Engineer: What surface of the target does the binder cover?

Analyst: A helix, a neighboring loop and a bit of strand on a VRR-NUC domain-containing protein from Actinomyces. The binder is a nanobody. All structures and effects on binding here come from computer prediction, not measurement.

Engineer: The target sequence is MNEAAFQSQVVDLAKWCGWKVFHWPDSRRVTQPGWPDLVFVRAPEFFCAELKTNTGRLSKDQVQVLSELQDSGIEVHVWRPKDLHAITARLRH

The starting nanobody is QVQLQESGGGLVQPGGSLRLSCAASGSISSLNAVGWYRQPPGKQREWVATIYSFGTLEYADSVKGRFAISRDNAKNTVYLQMNDLKPEDTAVYYCNALKNGRDSWGQGTQVTVSS

Predicted complex (target, then binder):
Amino acid sequence: MNEAAFQSQVVDLAKWCGWKVFHWPDSRRVTQPGWPDLVFVRAPEFFCAELKTNTGRLSKDQVQVLSELQDSGIEVHVWRPKDLHAITARLRH
Amino acid sequence: QVQLQESGGGLVQPGGSLRLSCAASGSISSLNAVGWYRQPPGKQREWVATIYSFGTLEYADSVKGRFAISRDNAKNTVYLQMNDLKPEDTAVYYCNALKNGRDSWGQGTQVTVSS
Repeated sequence: MNEAAFQSQVVDLAKWCGWKVFHWPDSRRVTQPGWPDLVFVRAPEFFCAELKTNTGRLSKDQVQVLSELQDSGIEVHVWRPKDLHAITARLRH
Repeated sequence: QVQLQESGGGLVQPGGSLRLSCAASGSISSLNAVGWYRQPPGKQREWVATIYSFGTLEYADSVKGRFAISRDNAKNTVYLQMNDLKPEDTAVYYCNALKNGRDSWGQGTQVTVSS
């Protein structure tokens, strides 16, 4: 499953579970590289997820940004198609 | 500049176990990622496993299910538990730390799996 198809699946599932989901369509418009692919909001809950294929690796910029988000108290995930059960569990919670 | 020191390598028979340790000079909780790489005889260094500051663990397919990476913040140490070792796991194992886009490497520890 490619990353775009995986993203569509995750977004659809999140909407079914009552989340607002945000994604920037052009990464060149951000001020810093490495921002997570998706932001999920369902008050009072807020978290970020980086999406990868089953074999894709995180870039150094992604690792740094996810680390800083976690250090700031933000819930972060790295999600792959093989994680679908865990993704569903988090989104339905 | 994080200094890393590996230990725990040695000679082991196929099917055996070893635990590698990577001690860091600074707080490992401030590192973005700590990982293990290995260089088999006559081959290029290859990735083995990584533990990220946000809790995610990743493994190369060749070691998945046999190796486990963990960390102990109080001891400032990252571990690689290696079970069901095979001759193809023979390599020098290197610890790597990532902080602010910069890699730090240990000097390596030899693991030899041989009858």

How do they meet?

Analyst: Numbering sequentially along each chain, the binder's CDR2 covers target Leu58, Val63 and their hydrophobic neighbors. CDR1 reaches the target helix at Ser67, CDR3 meets it around Lys60, and framework Trp47 rests against target Arg57.

Engineer: What do the binder mutations Thr50Pro, Tyr52Ile and Thr56Met do? In CDR2, Tyr52 lies against target Leu58 and Val63, while Thr50 grazes Arg57 and Thr56 grazes Val78.

Analyst: Predicted binding is much weaker than for the starting design, with no reliable complex. Proline may distort the strand, and isoleucine lacks tyrosine's flat face, but their effects can't be separated.

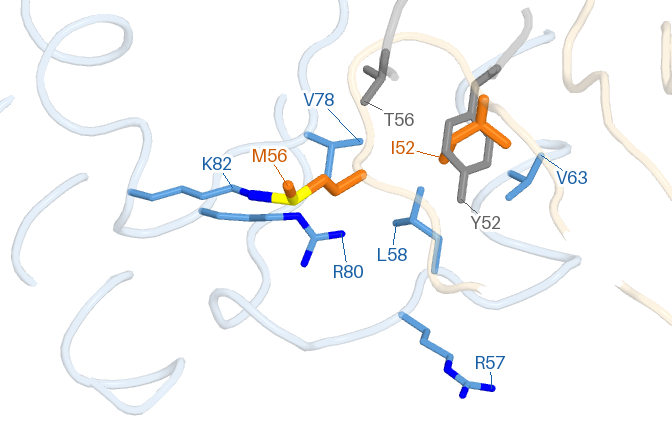
Tyr52Ile and Thr56Met near target Leu58, Val63 and Val78, with old side chains gray, new ones orange and target residues blue. Each close-up shows one of several predicted models, with close polar atoms joined by dashes; the text goes by what most predictions agree on, which may be fewer bonds.

Engineer: How about Asn32Gln, Ser53Arg and Asn100Val? Asn32 touches target Ser67, Ser53 hydrogen-bonds to it, and Asn100 brushes Gln64.

Analyst: The set is computed to be very unfavorable, leaving the binder's placement uncertain. Longer side chains may crowd the helix at Ser67.

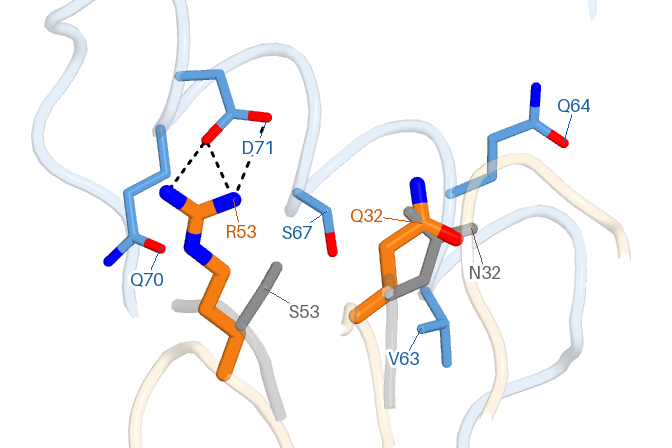
Asn32Gln and Ser53Arg beside target Gln64, Ser67 and Gln70.

Engineer: And Asn32Asp, Ser53Ile and Asp103Glu? The first two change those same Ser67 contacts, and Asp103 forms a salt bridge with target Lys60.

Analyst: Predicted affinity falls sharply, and no dependable arrangement emerges. Losing a hydrogen bond while lengthening the salt-bridge partner could contribute, though no single cause stands out.

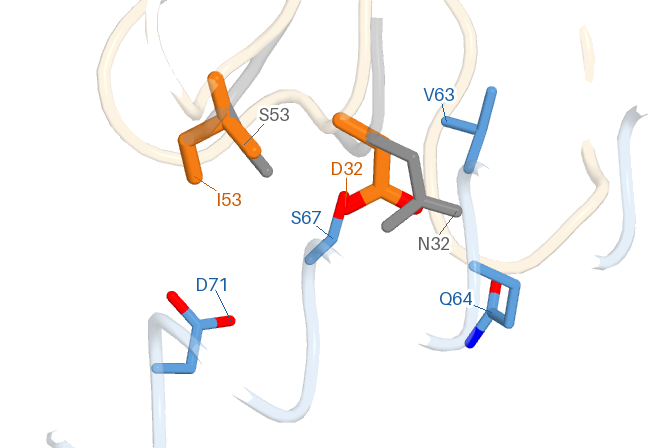
Asn32Asp and Ser53Ile near target Val63, Gln64 and Ser67.

Engineer: What about Ala33Gly alone? This CDR1 alanine only skims target Val63.

Analyst: It is predicted to be helpful, and the mutant becomes the incumbent. Gly33 makes no lasting contact, but elsewhere binder Tyr37 hydrogen-bonds to target Arg57, Glu58 packs against that arginine, and Thr56 settles on Val78. Binder Lys64 also stops sitting near the like charge of target Lys82. Removing the methyl may let the nanobody seat itself better.

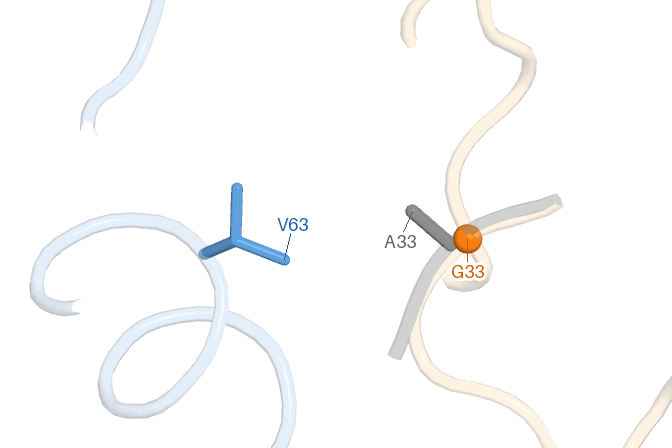
Ala33Gly opposite target Val63.

Engineer: On that background, what of Ile28Leu, Ser53Val and Gly101Tyr? Ile28 has no regular target partner, Ser53 hydrogen-bonds to Ser67, and Gly101 hardly reaches Lys60 and Gln64.

Analyst: Predicted binding is stronger, so all three enter the incumbent. Tyr101 lies against target Lys60, Asp61 and Gln64 and hydrogen-bonds to Asp61. Val53 packs against Ser67, whose hydrogen bond now comes from binder Asn32, while Leu28 stays off the target. The ring plausibly covers unused helix surface, though this mutant alone can't assign credit.

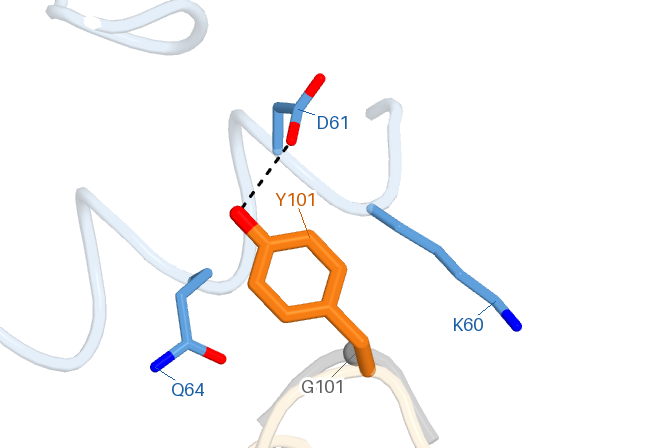
Gly101Tyr beside target Lys60, Asp61 and Gln64.

Engineer: How do Phe54Leu, Leu98Val and Asn100Thr fare? Phe54 nestles among target Leu58, Val63, Leu66, Ser67, Val76 and Val78. Leu98 contacts Lys60 and Val63, and Asn100 now hydrogen-bonds to Gln64.

Analyst: The mutant is far inferior by the score and has no convincing docked position. Shrinking two hydrophobic side chains may leave gaps around Val63.

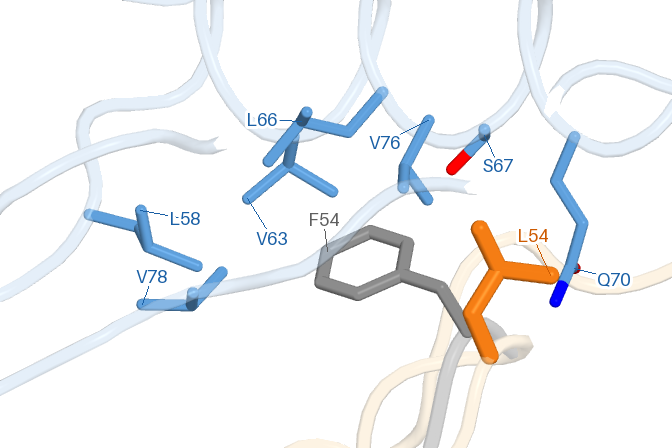
Phe54Leu, overlaid on the incumbent's pose, near target Leu58, Val63 and Leu66.

Engineer: Take Thr50Leu, Glu58Ala and Tyr101Asn. Thr50 grazes target Arg57, and Tyr101 covers Lys60, Asp61 and Gln64. Binder Glu58 packs against target Arg57 and Leu58, hydrogen-bonds to the Leu58 backbone and pairs with Arg80.

Analyst: Together they are predicted to be very harmful, with no trustworthy complex. Alanine can't supply glutamate's polar bonds, and asparagine covers less than tyrosine, so two anchors probably weaken at once.

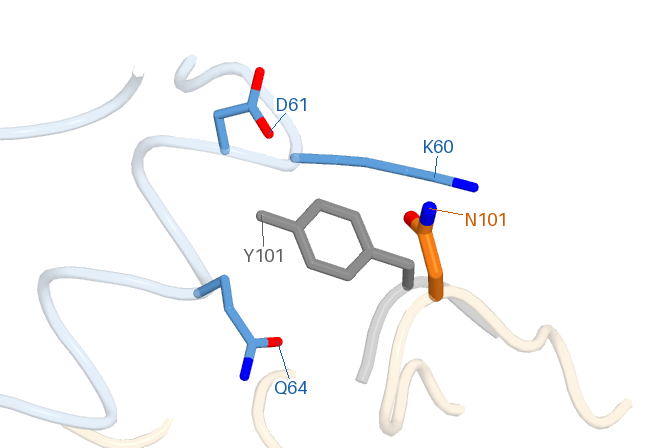
Tyr101Asn, overlaid on the incumbent's pose, near target Lys60, Asp61 and Gln64.

Engineer: What happens with Phe54Met, Leu98Asp and Asn100Ser? The old residues meet the target's hydrophobic patch, Lys60 and Val63, and Gln64, respectively.

Analyst: Predicted affinity falls a long way, and the docking is unresolved. Aspartate might seem to suit Lys60, but burying its charge against Val63 is likely costly. Flexible methionine may also replace a ring poorly.

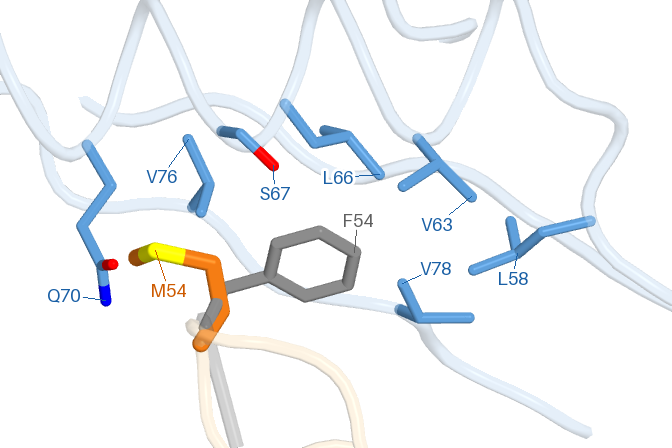
Phe54Met, overlaid on the incumbent's pose, near target Val63, Leu66 and Val76.

Engineer: Consider Asn32Asp, Asn100Arg and Tyr101Gly. The asparagines hydrogen-bond to target Ser67 and Gln64, and the tyrosine to Asp61.

Analyst: That is computed to be unfavorable. Arg100 packs against target Gln64 and Glu68 and forms salt bridges with Glu68 and Asp71. But Asp32 touches Ser67 without the hydrogen bond, Phe54 loses Ser67, and Gly101 scarcely meets the helix. Exposed salt bridges apparently don't repay those losses.

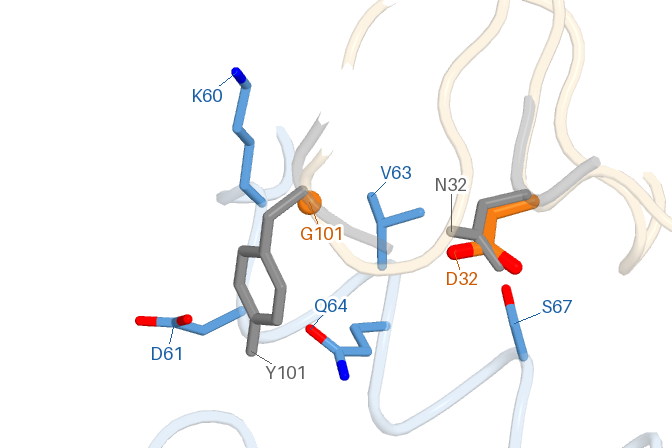
Tyr101Gly and Asn32Asp along target Lys60, Asp61, Gln64 and Ser67.

Engineer: And Val53Thr, Phe54Leu and Asn100His? Val53 leans on target Ser67, Phe54 fills the hydrophobic patch, and Asn100 bonds to Gln64.

Analyst: Predicted binding is far weaker, without a settled orientation. Threonine is about valine's size, so I suspect the other two mutations more.

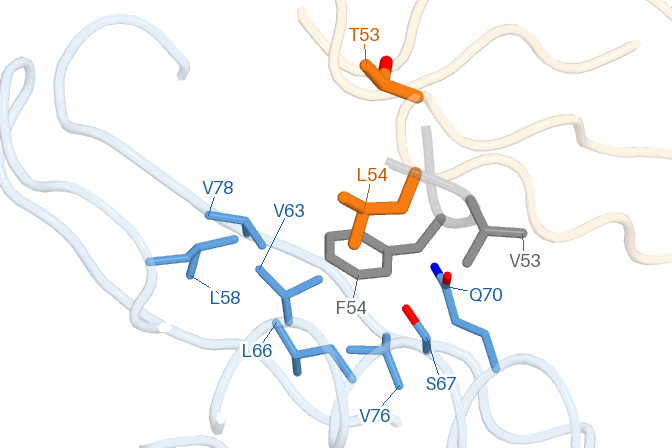
Phe54Leu and Val53Thr near target Val63, Leu66 and Ser67.

Engineer: What if Val53Thr comes with Asn32Arg and Asn100Asp? Val53 and Asn32 both meet target Ser67, and Asn100 meets Gln64.

Analyst: By the score this is greatly inferior, and no credible complex forms. Arginine may be too bulky there, and Asp100 could be repelled by target Glu68 and Asp71.

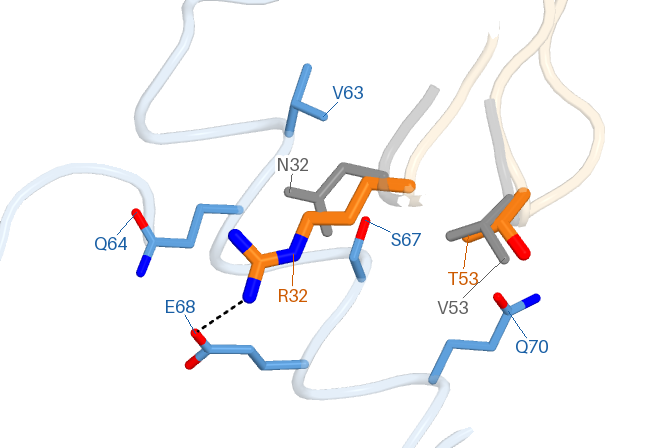
Asn32Arg and Val53Thr beside target Gln64, Ser67 and Glu68.

Engineer: How does Tyr101Ile do by itself? The tyrosine spans target Lys60, Asp61 and Gln64.

Analyst: It is predicted to be severely harmful, leaving no reliable placement. Hydrophobicity alone evidently isn't enough, and the flat ring and hydroxyl probably suit this polar surface. Mutants with glycine here still dock, so isoleucine's branched shape may also interfere.

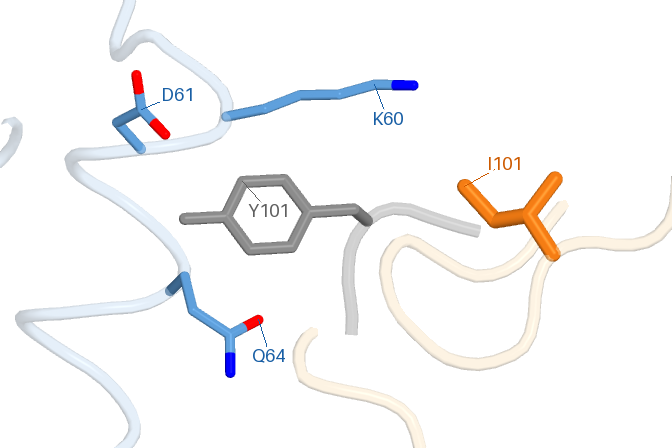
Tyr101Ile, overlaid on the incumbent's pose, near target Lys60, Asp61 and Gln64.

Engineer: And Phe54Leu alone, where the ring sits among target Leu58, Val63, Leu66 and the strand valines?

Analyst: Predicted affinity falls steeply, and the complex becomes uncertain. Leucine presumably can't fill the patch as the ring does. This mutation could by itself account for both earlier mutants that contain it.

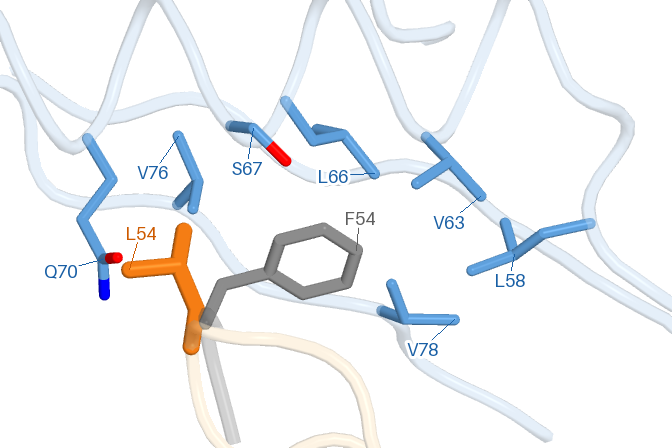
Phe54Leu, overlaid on the incumbent's pose, near target Leu58, Leu66 and Val78.

Engineer: What about the reversion Val53Ser? The valine packs against target Ser67.

Analyst: It is predicted to be harmless but no real gain, so the incumbent keeps valine. Serine restores a hydrogen bond to Ser67, apparently an even trade. That points to Tyr101 for the earlier improvement, although Ile28Leu has no separate test.

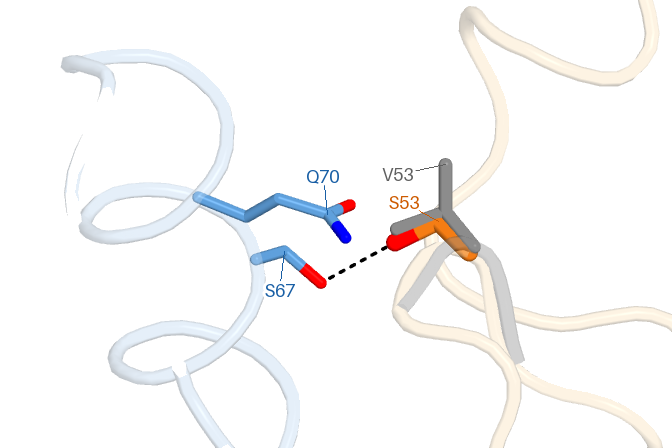
Val53Ser beside target Ser67 and Gln70.

Engineer: How about Thr56Asp, Tyr101Gly and Asp103Glu? Thr56 rests on target Val78, Tyr101 covers the helix around Asp61, and Asp103 pairs with Lys60.

Analyst: The combination is computed to be strongly unfavorable. Asp56 keeps Val78 and gains a salt bridge to target Arg80, and binder Glu58 gains one to Arg57. However, Gly101 and Glu103 make only glancing contact, Tyr37 loses its bond to Arg57, and Val53 and Phe54 leave Ser67. The loosened grip on the helix seems to outweigh the new charge pairs.

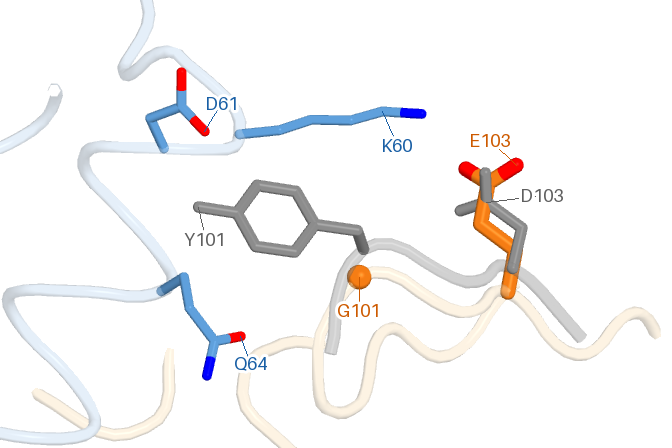
Tyr101Gly and Asp103Glu near target Lys60, Asp61 and Gln64.

Engineer: What of Phe54Gly, Leu98Pro and Tyr101Ile? These residues cover the target's hydrophobic patch and the helix around Lys60.

Analyst: Predicted binding is very much weaker, with no well-defined complex. Both rings are gone, and proline may bend CDR3, so little probably remains to hold the helix.

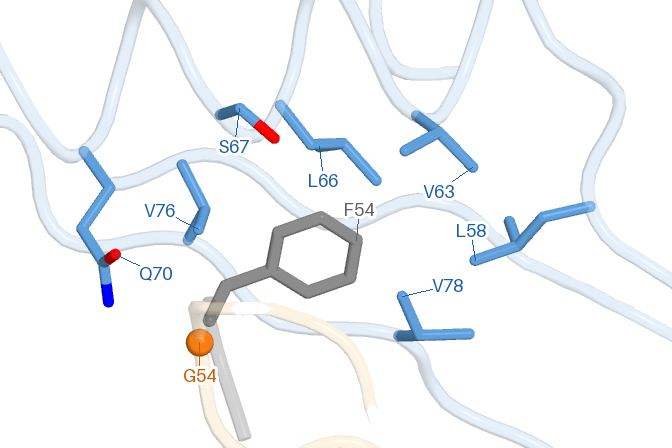
Phe54Gly, overlaid on the incumbent's pose, near target Leu58, Val63 and Leu66.

Engineer: Which design is best overall?

Analyst: The one carrying Ile28Leu, Ala33Gly, Ser53Val and Gly101Tyr. Its modelled interface is confident, and it is far superior to the start by the score.

Its sequence is QVQLQESGGGLVQPGGSLRLSCAASGSLSSLNGVGWYRQPPGKQREWVATIYVFGTLEYADSVKGRFAISRDNAKNTVYLQMNDLKPEDTAVYYCNALKNYRDSWGQGTQVTVSS

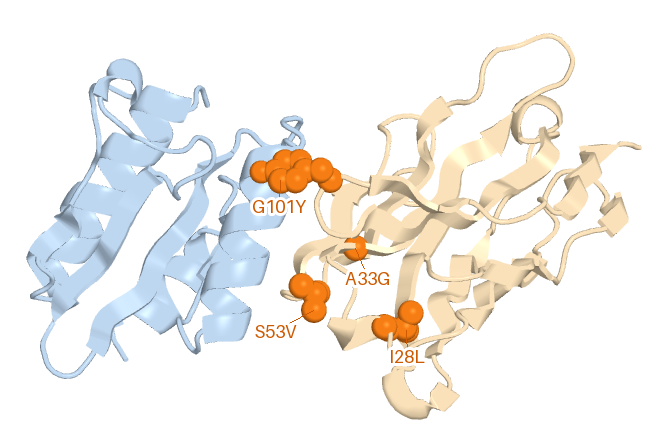
The whole final complex, with the target pale blue, the binder pale orange and side chains that differ from the start as orange spheres.

Engineer: So what does this target want from a binder?

Analyst: The predictions favor two aromatic anchors: Phe54 in the target's hydrophobic patch around Leu58, Val63 and Leu66, and Tyr101 across Lys60, Asp61 and Gln64. They also favor glycine over alanine at binder position 33, and accept valine or serine at 53.

The supporting binder residues are less well isolated. Tyr52 and Leu98 provide hydrophobic cover for target Val63, Asn32 and Asn100 hydrogen-bond to the helix, and Tyr37 and Trp47 hold Arg57. Acidic Glu58 and Asp103 pair with target Arg80 and Lys60.

The predictions argue against swapping either anchor for an aliphatic side chain, and against giving up close packing and hydrogen bonds on the helix for extra salt bridges at the rim.